Minibinder design against beta-2-syntrophin

This site on an arachnid beta-2-syntrophin asks a binder to do several kinds of chemistry at once. It combines a partly hydrophobic helical surface, a strand offering backbone hydrogen bonds, and a sheet face where nonpolar side chains lie among arginines. A binder has to cover the greasy parts without stranding the charges. All structures and binding effects here are computed predictions, not laboratory measurements.

Target sequence: MLLKKVEKKASLSVMKKTEKRTQWQRIHLRTIHDDAGVVQWRPVFLAITDRDLLLYDLVPWTKEAWVVPVNSIPLVHTRLVHSNMPRRSSGVNVPGITDVTTFTLRLGTRQGVESRVMRVETHRDLAFWARHLVQGAHNAAFIMKEAHFSCLYQSQECVITVHFENGFILQDGRHHSILWQYPFEKLRMSADDGMRLVWLDFGGEDGEKELDLLQSPKPFIFTLHTFLSAKVIRLGLVA

Starting binder, 78 residues: MSNIRYSIEVKKLKNGGVLIKITFYDEETDDYEEMTIIISKDGEVSLVSSDMDKDKAKEVADEVLDNADELKELVKLL

Folding the sequences together gives this model.
Amino acid sequence: MLLKKVEKKASLSVMKKTEKRTQWQRIHLRTIHDDAGVVQWRPVFLAITDRDLLLYDLVPWTKEAWVVPVNSIPLVHTRLVHSNMPRRSSGVNVPGITDVTTFTLRLGTRQGVESRVMRVETHRDLAFWARHLVQGAHNAAFIMKEAHFSCLYQSQECVITVHFENGFILQDGRHHSILWQYPFEKLRMSADDGMRLVWLDFGGEDGEKELDLLQSPKPFIFTLHTFLSAKVIRLGLVA
Amino acid sequence: MSNIRYSIEVKKLKNGGVLIKITFYDEETDDYEEMTIIISKDGEVSLVSSDMDKDKAKEVADEVLDNADELKELVKLL
Repeated sequence: MLLKKVEKKASLSVMKKTEKRTQWQRIHLRTIHDDAGVVQWRPVFLAITDRDLLLYDLVPWTKEAWVVPVNSIPLVHTRLVHSNMPRRSSGVNVPGITDVTTFTLRLGTRQGVESRVMRVETHRDLAFWARHLVQGAHNAAFIMKEAHFSCLYQSQECVITVHFENGFILQDGRHHSILWQYPFEKLRMSADDGMRLVWLDFGGEDGEKELDLLQSPKPFIFTLHTFLSAKVIRLGLVA
Repeated sequence: MSNIRYSIEVKKLKNGGVLIKITFYDEETDDYEEMTIIISKDGEVSLVSSDMDKDKAKEVADEVLDNADELKELVKLL
């Protein structure tokens, strides 16, 4: 009891000195699948900055500890799956999975999608994190304004830009000349193959564009989804 | 044939359209996939965005939209 109060207070003080808009809490991360499917939970510190989600194994008591999280991912690459759709459990003896105070965070990484199941102590804490993760991702999208991805288009080295306001801009890699650009609202469909390829369908004669991102398309797709969500829910996007 | 479960969220947009977010859970991979569909106030599909394989995304979207009578009526009521 007393030790937990001291840890929480100290963590808040460090965060305020380093990052004034940072939200943080000690939560529990599921560490499943190491053996026989036994679910285990370990305490971690999760922090939301204006751009990133940070995970620490220990409270970062110092400025130096703050700059070396165990895991860092842009908030625009994160998506929350609420606990009302439970994951398949590993059997009869999976305590604490699914029901009351857990959420799943999907991470669109360069190695593909990674999922983290997290548990908090109360429903109030669950509501807090659900709200702050979604709001944090949307705020990160507003701050980022645009994202750039190296790609091949028709075997040519290019850069595709996803711009929150201006949509999609494909430029060649040498001269930065615009090969095409489309407003966000012209996008009819997006999909990916989970390995390298993204398809953006702009409809009509503009049609479908195939981009080879040379690596996992999930950071691109998750960025696109976060921008879409932020535009639709908070800004009243007109499709 | 119970390897895939899903949930659906529906939100009304300021312009009279509807956003539909579908989250699929695959029991074999123990993971999720997401699809977002935007339907205009006129009942027409304006966007399908997903993190799925292209062929799967088209099949899922077509199946959802084949049952779209309920979705179109929902948009008119919203």

Each candidate is built on the best design so far, called the reference, and compared with it. Changes are always in the binder, and the residues they are said to contact are the target's.

1. Ser49Leu replaces a serine on the binder's fourth strand that hydrogen-bonds to target Ser190 and His225. Once it is made, the binder is predicted to grip the target more tightly than the starting design does. The leucine rests against Leu224, His225 and Leu228 on the target helix, and burying that surface probably repays the lost hydrogen bonds. This candidate becomes the reference.

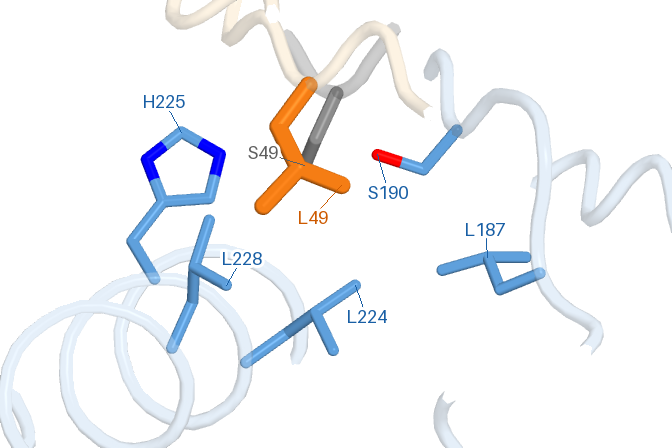
Ser49Leu beside target Ser190, Leu224, His225 and Leu228, with the old side chain gray, the new one orange and target residues blue. Throughout, dashed lines are the polar contacts of just the one model drawn; the text counts only contacts that most of the models share.

2. Thr36Ile changes a third-strand residue that only grazes target Leu228. The variant is predicted to bind about as strongly as the reference. The isoleucine finds no lasting contact, so its extra hydrophobicity apparently goes unused. Thr36 stays.

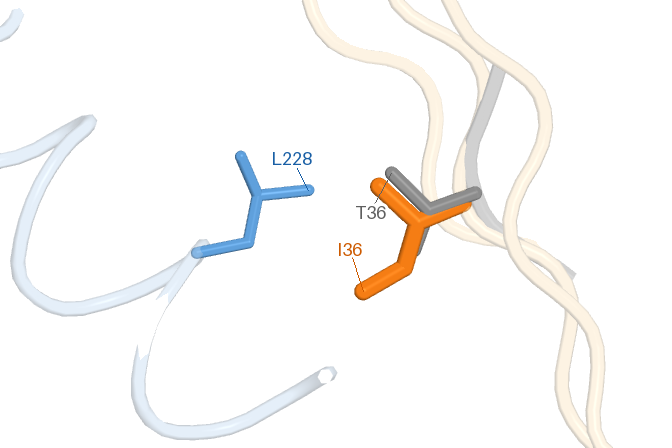
Thr36Ile with target Leu228.

3. Tyr32Leu/Glu34Val/Leu47Arg alters two third-strand residues and one on the fourth. Tyr32 lies against target Val81, Thr104 and Arg106, Glu34 forms salt bridges with Arg79 and Arg106, and Leu47 touches Leu187, Arg188 and Leu228. This binder is predicted to underperform the reference by a wide margin. No reliable bound arrangement emerges. Losing an aromatic ring, removing an acid and putting a charge among leucines could each be costly, and the set is dropped.

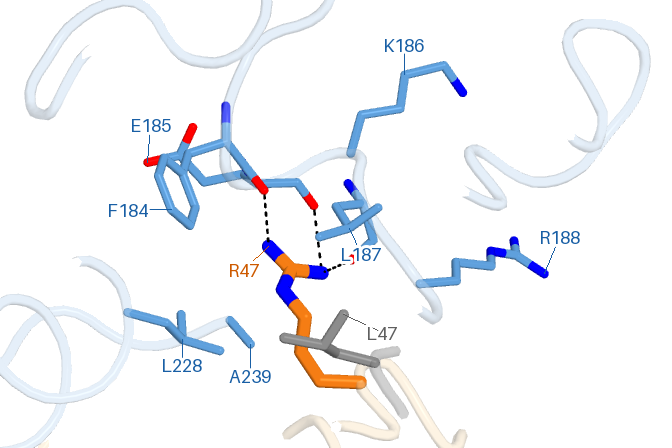
Leu47Arg with target Leu187, Arg188 and Leu228.

4. Tyr32Lys replaces the ring lying on target Val81, Thr104 and Arg106. Relative to the reference, it makes a much poorer binder in the prediction. The lysine still touches Val81, hydrogen-bonds to Thr104 and keeps the backbone hydrogen bond to Arg106. A thin, flexible chain probably covers this surface less well than a ring, and its charge may be unwelcome near the arginine. Tyr32 stays.

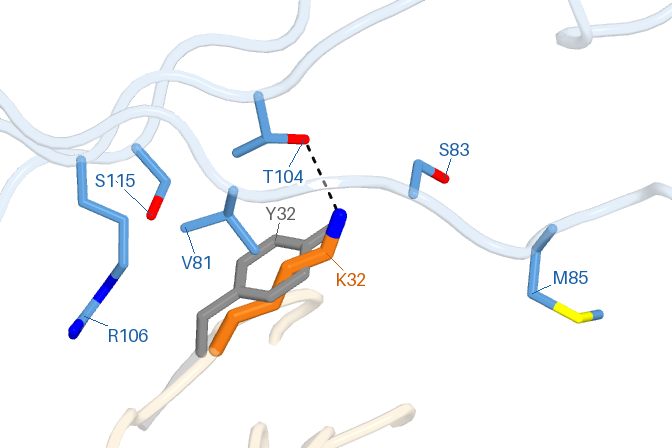
Tyr32Lys with target Val81, Met85, Thr104 and Arg106.

5. Tyr25Phe/Glu33Arg/Thr36Leu changes a second-strand tyrosine touching target Met85, and two third-strand residues that brush Arg106 and Leu228, respectively. The call is that predicted binding is sharply up. Leu36 reaches target His225 and Leu228, while Phe25 has no steady partner and Arg33 sits near the like charge of target Lys218. Binder Ser50 also gains a backbone pairing with target Ser190. Leucine may have a reach that isoleucine lacked at position 36, but no change is tested alone. All three enter the reference.

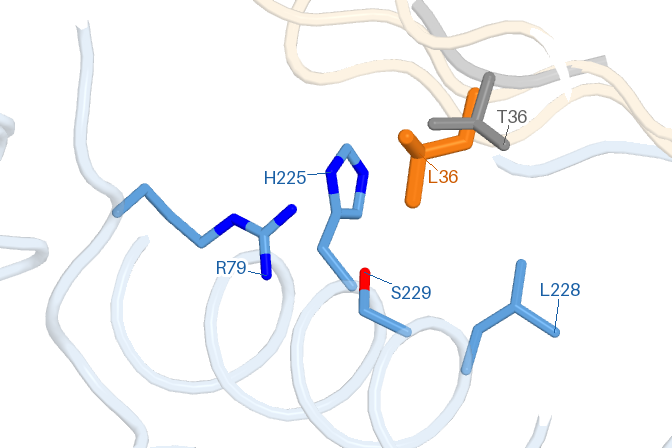
Thr36Leu with target Arg79, His225, Leu228 and Ser229.

6. Lys11Tyr replaces a first-strand lysine resting on target Ile233. With it, the binder is expected to hold the target about as tightly as the reference does. The tyrosine touches Leu237 instead, which looks like an even trade of nonpolar contacts. Lys11 is retained.

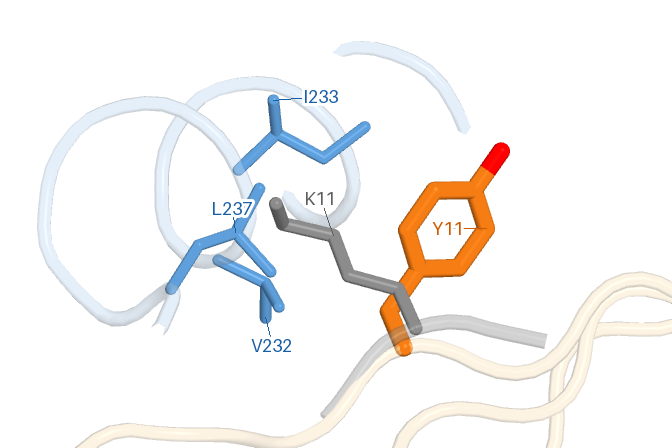
Lys11Tyr with target Val232, Ile233 and Leu237.

7. Met52Phe alters the loop after the fourth strand, where the methionine's backbone hydrogen-bonds to target Asp192. The variant is predicted to bind far less strongly than the reference. The backbone pairing survives, but another hydrogen bond to Asp192 goes, as does one from binder Ser50 to target Ser190. The loop may have shifted, though these small differences do not readily explain so large a drop. Met52 stays.

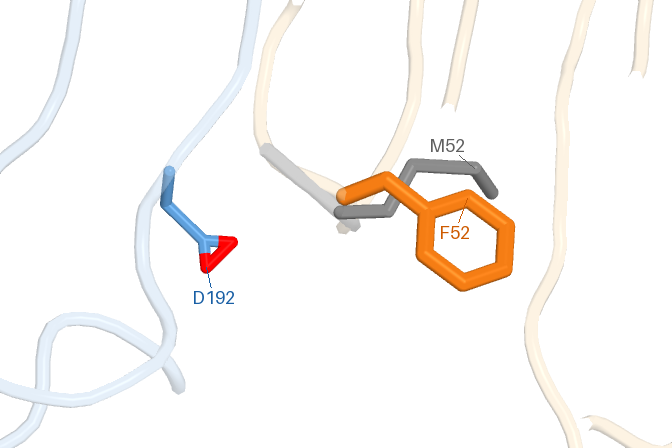
Met52Phe with target Asp192.

8. Thr23Gln lengthens a second-strand residue that touches target Val81. This binder matches the reference in predicted binding. The glutamine keeps that contact and adds a hydrogen bond to the backbone of Leu80, whose value may be offset by shedding water and fixing a flexible side chain. The change is not kept.

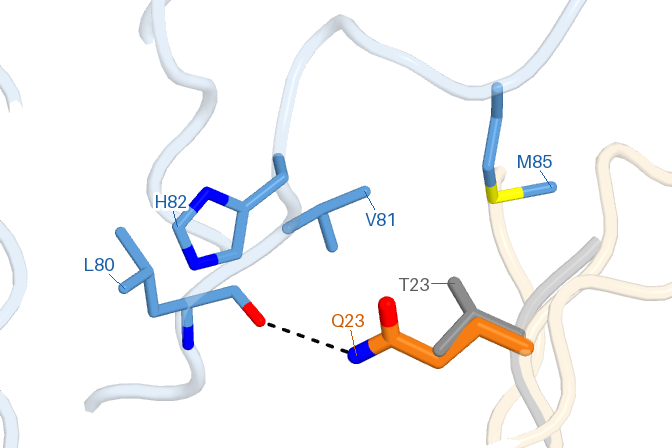
Thr23Gln with target Leu80, Val81 and Met85.

9. Ile38Leu/Val48Phe/Leu49Phe changes a third-strand residue just within reach of target Leu237, along with two on the fourth strand. Val48 pairs through its backbone with target Arg188 and Ser190, and Leu49 sits on Leu224, His225 and Leu228. Together the changes make a far poorer predicted binder than the reference. The model cannot place it with confidence. Two adjacent rings may crowd the paired strand, although no single change can be blamed. None is kept.

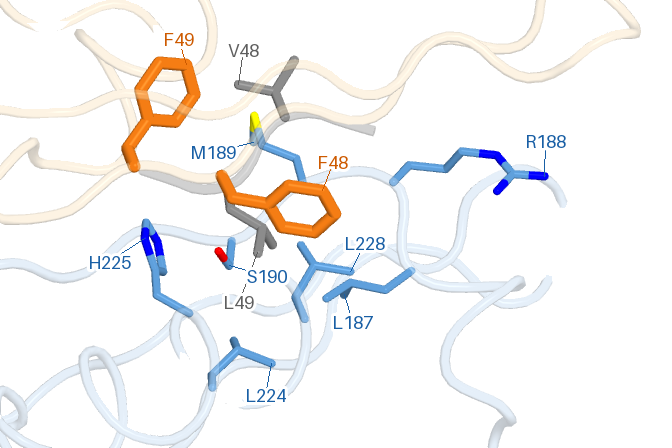
Val48Phe and Leu49Phe with target Arg188, Met189, Ser190, Leu224, His225 and Leu228.

10. Asp51Ala removes a loop carboxylate that forms a salt bridge with target Arg106, in a residue whose backbone hydrogen-bonds to Lys218. Computed binding is steeply down, and no dependable complex is found. The acid probably anchors the loop in this positively charged region, which a methyl group cannot do. Asp51 stays.

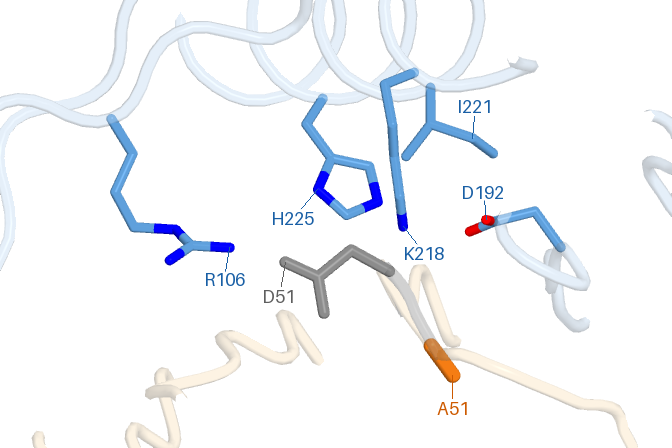
Asp51Ala with target Arg106, Lys218 and His225.

11. Tyr32Leu, now on its own, replaces the ring that touches target Val81 and Thr104. Once it is made, the predicted grip is much looser than that of the reference. The leucine keeps the backbone hydrogen bond to Arg106 but loses both side-chain contacts. With the lysine result, this suggests that the position needs the tyrosine's shape or hydroxyl, and that hydrophobicity alone is insufficient. The reference is unchanged.

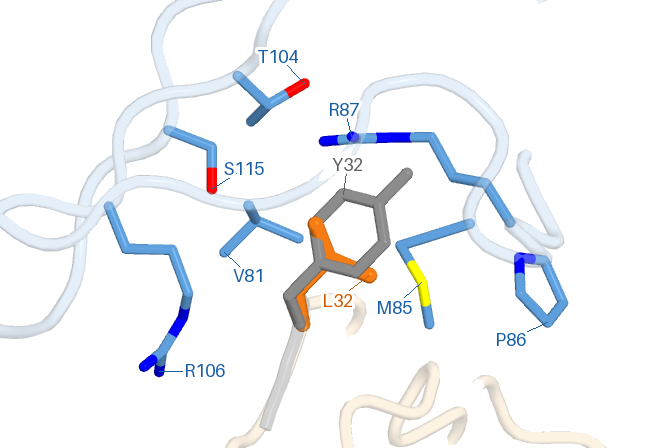
Tyr32Leu with target Val81, Met85, Thr104 and Arg106.

12. Glu9Ile/Asn15Ile/Val48Trp changes a first-strand residue with no steady contact, a loop residue grazing target Leu237, and the valine paired with target Arg188 and Ser190. The variant is predicted to bind much less strongly than the reference, and its position on the target is uncertain. As in candidate 9, a large ring at position 48 may obstruct strand pairing, but again it comes with other changes. The set is discarded.

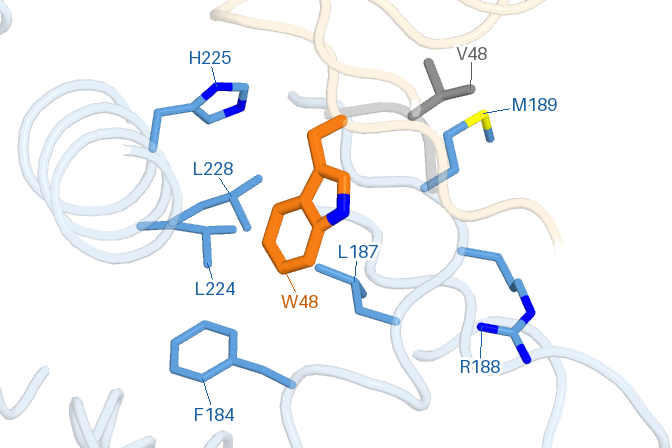
Val48Trp with target Leu187, Arg188 and Met189.

13. Arg5Ala/Tyr6Phe/Tyr32Phe changes two residues near the binder's N-terminus and takes the hydroxyl off Tyr32, which lies on target Val81 and Thr104. Arg5 touches target Met85 and Arg88, whereas Tyr6 has no regular partner. This binder falls far short of the reference in the prediction. Ala5 loses contact, Phe6 meets target Met85 and Val94, and Phe32 adds Val94 and Ile97 to the tyrosine's partners. The new nonpolar contacts evidently do not compensate, and the cost could lie with the arginine or either hydroxyl. None is carried forward.

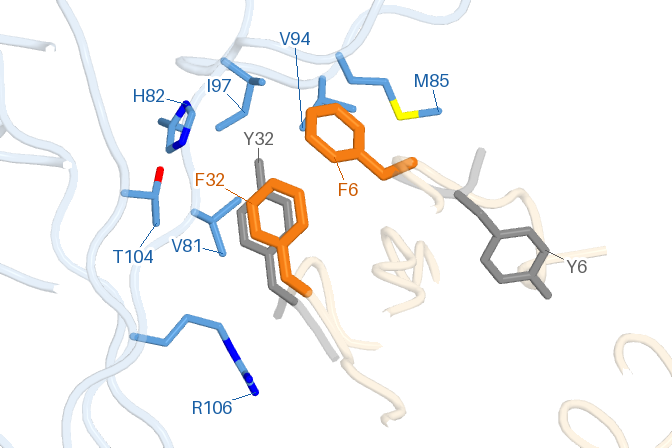
Tyr6Phe and Tyr32Phe with target Val81, Met85, Val94, Ile97 and Thr104.

14. Leu19Phe/Ser50Ala/Leu74Lys changes a second-strand leucine on target Val232, a fourth-strand serine hydrogen-bonded to Ser190 and His225, and a second-helix leucine with no steady target contact. Relative to the reference, the result is a better predicted binder. Phe19 spans target Leu228 and Val232, Ala50 keeps backbone bonds to Ser190 and His225 without a hydroxyl, and Lys74 stays clear of the target. Wider coverage of the helix is a plausible cause, though the changes are not separated. This candidate becomes the reference.

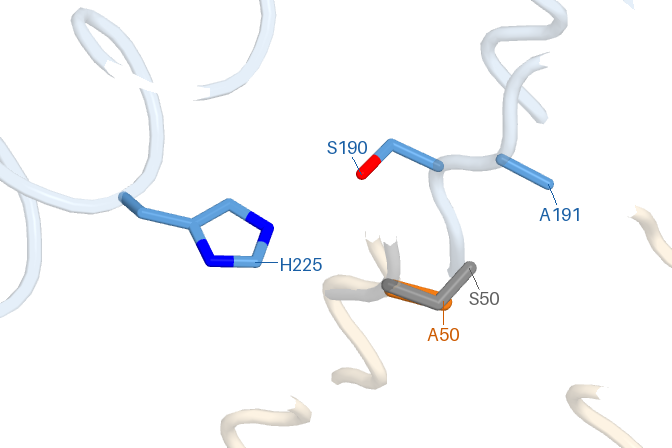
Ser50Ala with target Ser190, Ala191 and His225.

15. Met52Phe is applied to the updated reference, where the methionine's backbone still bonds to target Asp192. Predicted binding is essentially flat. This time the phenylalanine preserves the hydrogen bonding to Asp192. The contrast with candidate 7 suggests that its effect depends on the surrounding binder, perhaps including nearby position 50. Met52 is retained.

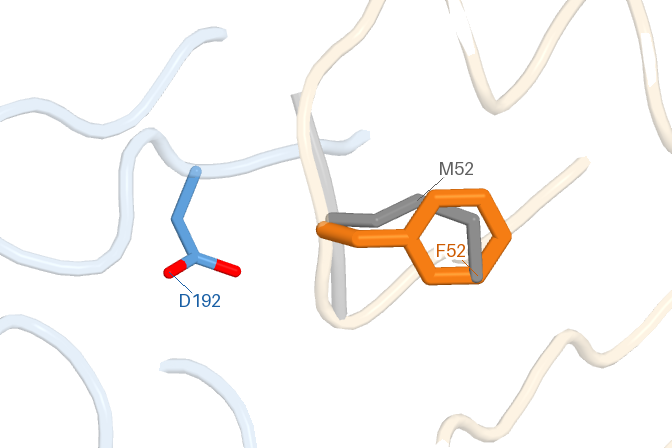
Met52Phe with target Asp192.

16. Phe25Ser/Leu49Ile/Lys54His replaces a ring now resting on target Arg87, the leucine on Leu224, His225 and Leu228, and a first-helix lysine that touches Trp199 and forms a salt bridge with Glu208. With these changes, the binder is expected to grip far more loosely than the reference does. Ser25 merely skims target Met85, Ile49 keeps the helix contacts and adds Leu187, and His54 touches Ala191 and Trp199 but offers Glu208 a hydrogen bond in place of the salt bridge. The lost ring, lost charge or altered branching could each contribute. The set is dropped.

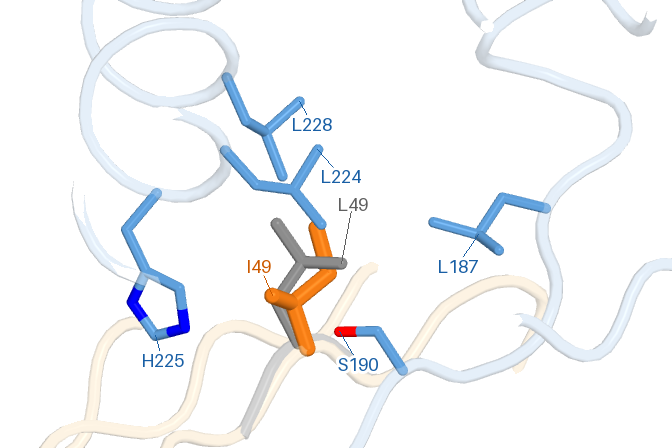
Leu49Ile with target Leu187, Leu224, His225 and Leu228.

17. Ser7Glu/Glu9Phe/Val48Ala changes a first-strand serine touching target Met85, a nearby glutamate with no steady partner, and the valine paired with target Arg188 and Ser190. The variant is predicted to bind less strongly than the reference. Glu7 makes only glancing contact with target His82 and Met85, Phe9 reaches Ile233, and Ala48 keeps the backbone pairing. A charge beside the methionine or alanine's weaker strand preference may be responsible. The reference stands.

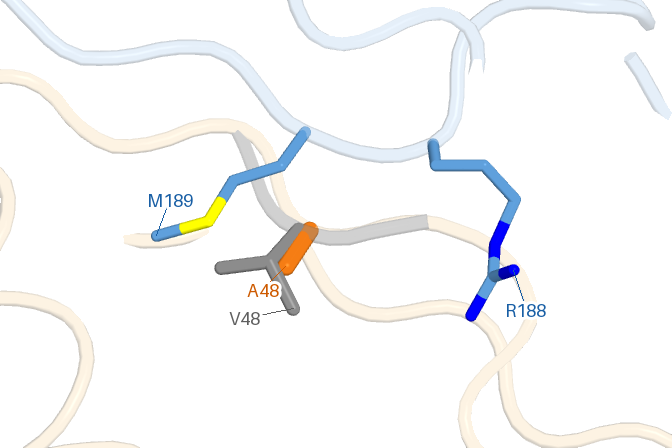
Val48Ala with target Arg188 and Met189.

The best design overall is candidate 14, carrying Leu19Phe/Tyr25Phe/Glu33Arg/Thr36Leu/Ser49Leu/Ser50Ala/Leu74Lys. Its interface is modelled with confidence, and it is predicted to bind far better than the starting design.

Final sequence: MSNIRYSIEVKKLKNGGVFIKITFFDEETDDYREMLIIISKDGEVSLVLADMDKDKAKEVADEVLDNADELKEKVKLL

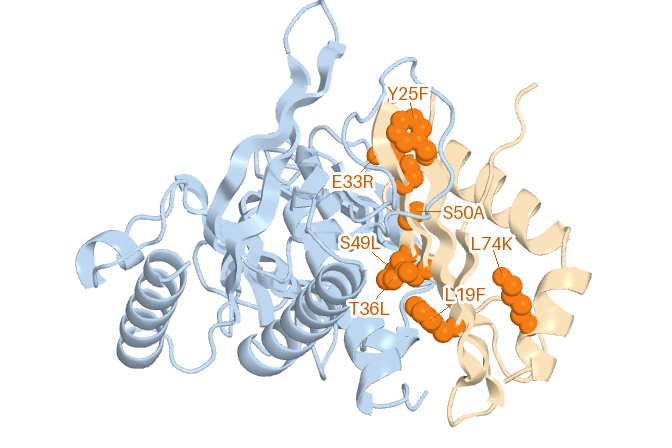
The final complex, with the target pale blue, the binder pale orange and side chains that differ from the start as orange spheres.

The predictions favor nonpolar coverage of the target helix from Leu224 to Val232. Leucine at binder position 49 has the most direct support, Leu36 and Phe19 arrive within favorable combinations, and Leu47 adjoins them on target Leu228. Binder residues 48 to 53 supply backbone hydrogen bonds to target Arg188, Ser190 and Asp192. Valine remains the safest choice at 48, since larger and smaller replacements all fare worse, though only in combinations.

On the target's sheet face, the predictions favor tyrosine at binder position 32, over Val81 and Thor104's neighbor Arg106 as well as Thr104 itself, and an acid at 51 facing Arg106. The salt bridges from binder Glu34 to target Arg79 and from binder Lys54 to target Glu208 also seem worth keeping, although neither is tested alone. The predictions argue most clearly against lysine or leucine at 32 and alanine at 51, and more tentatively against bulky rings at 48 and 49 or a charge at 47.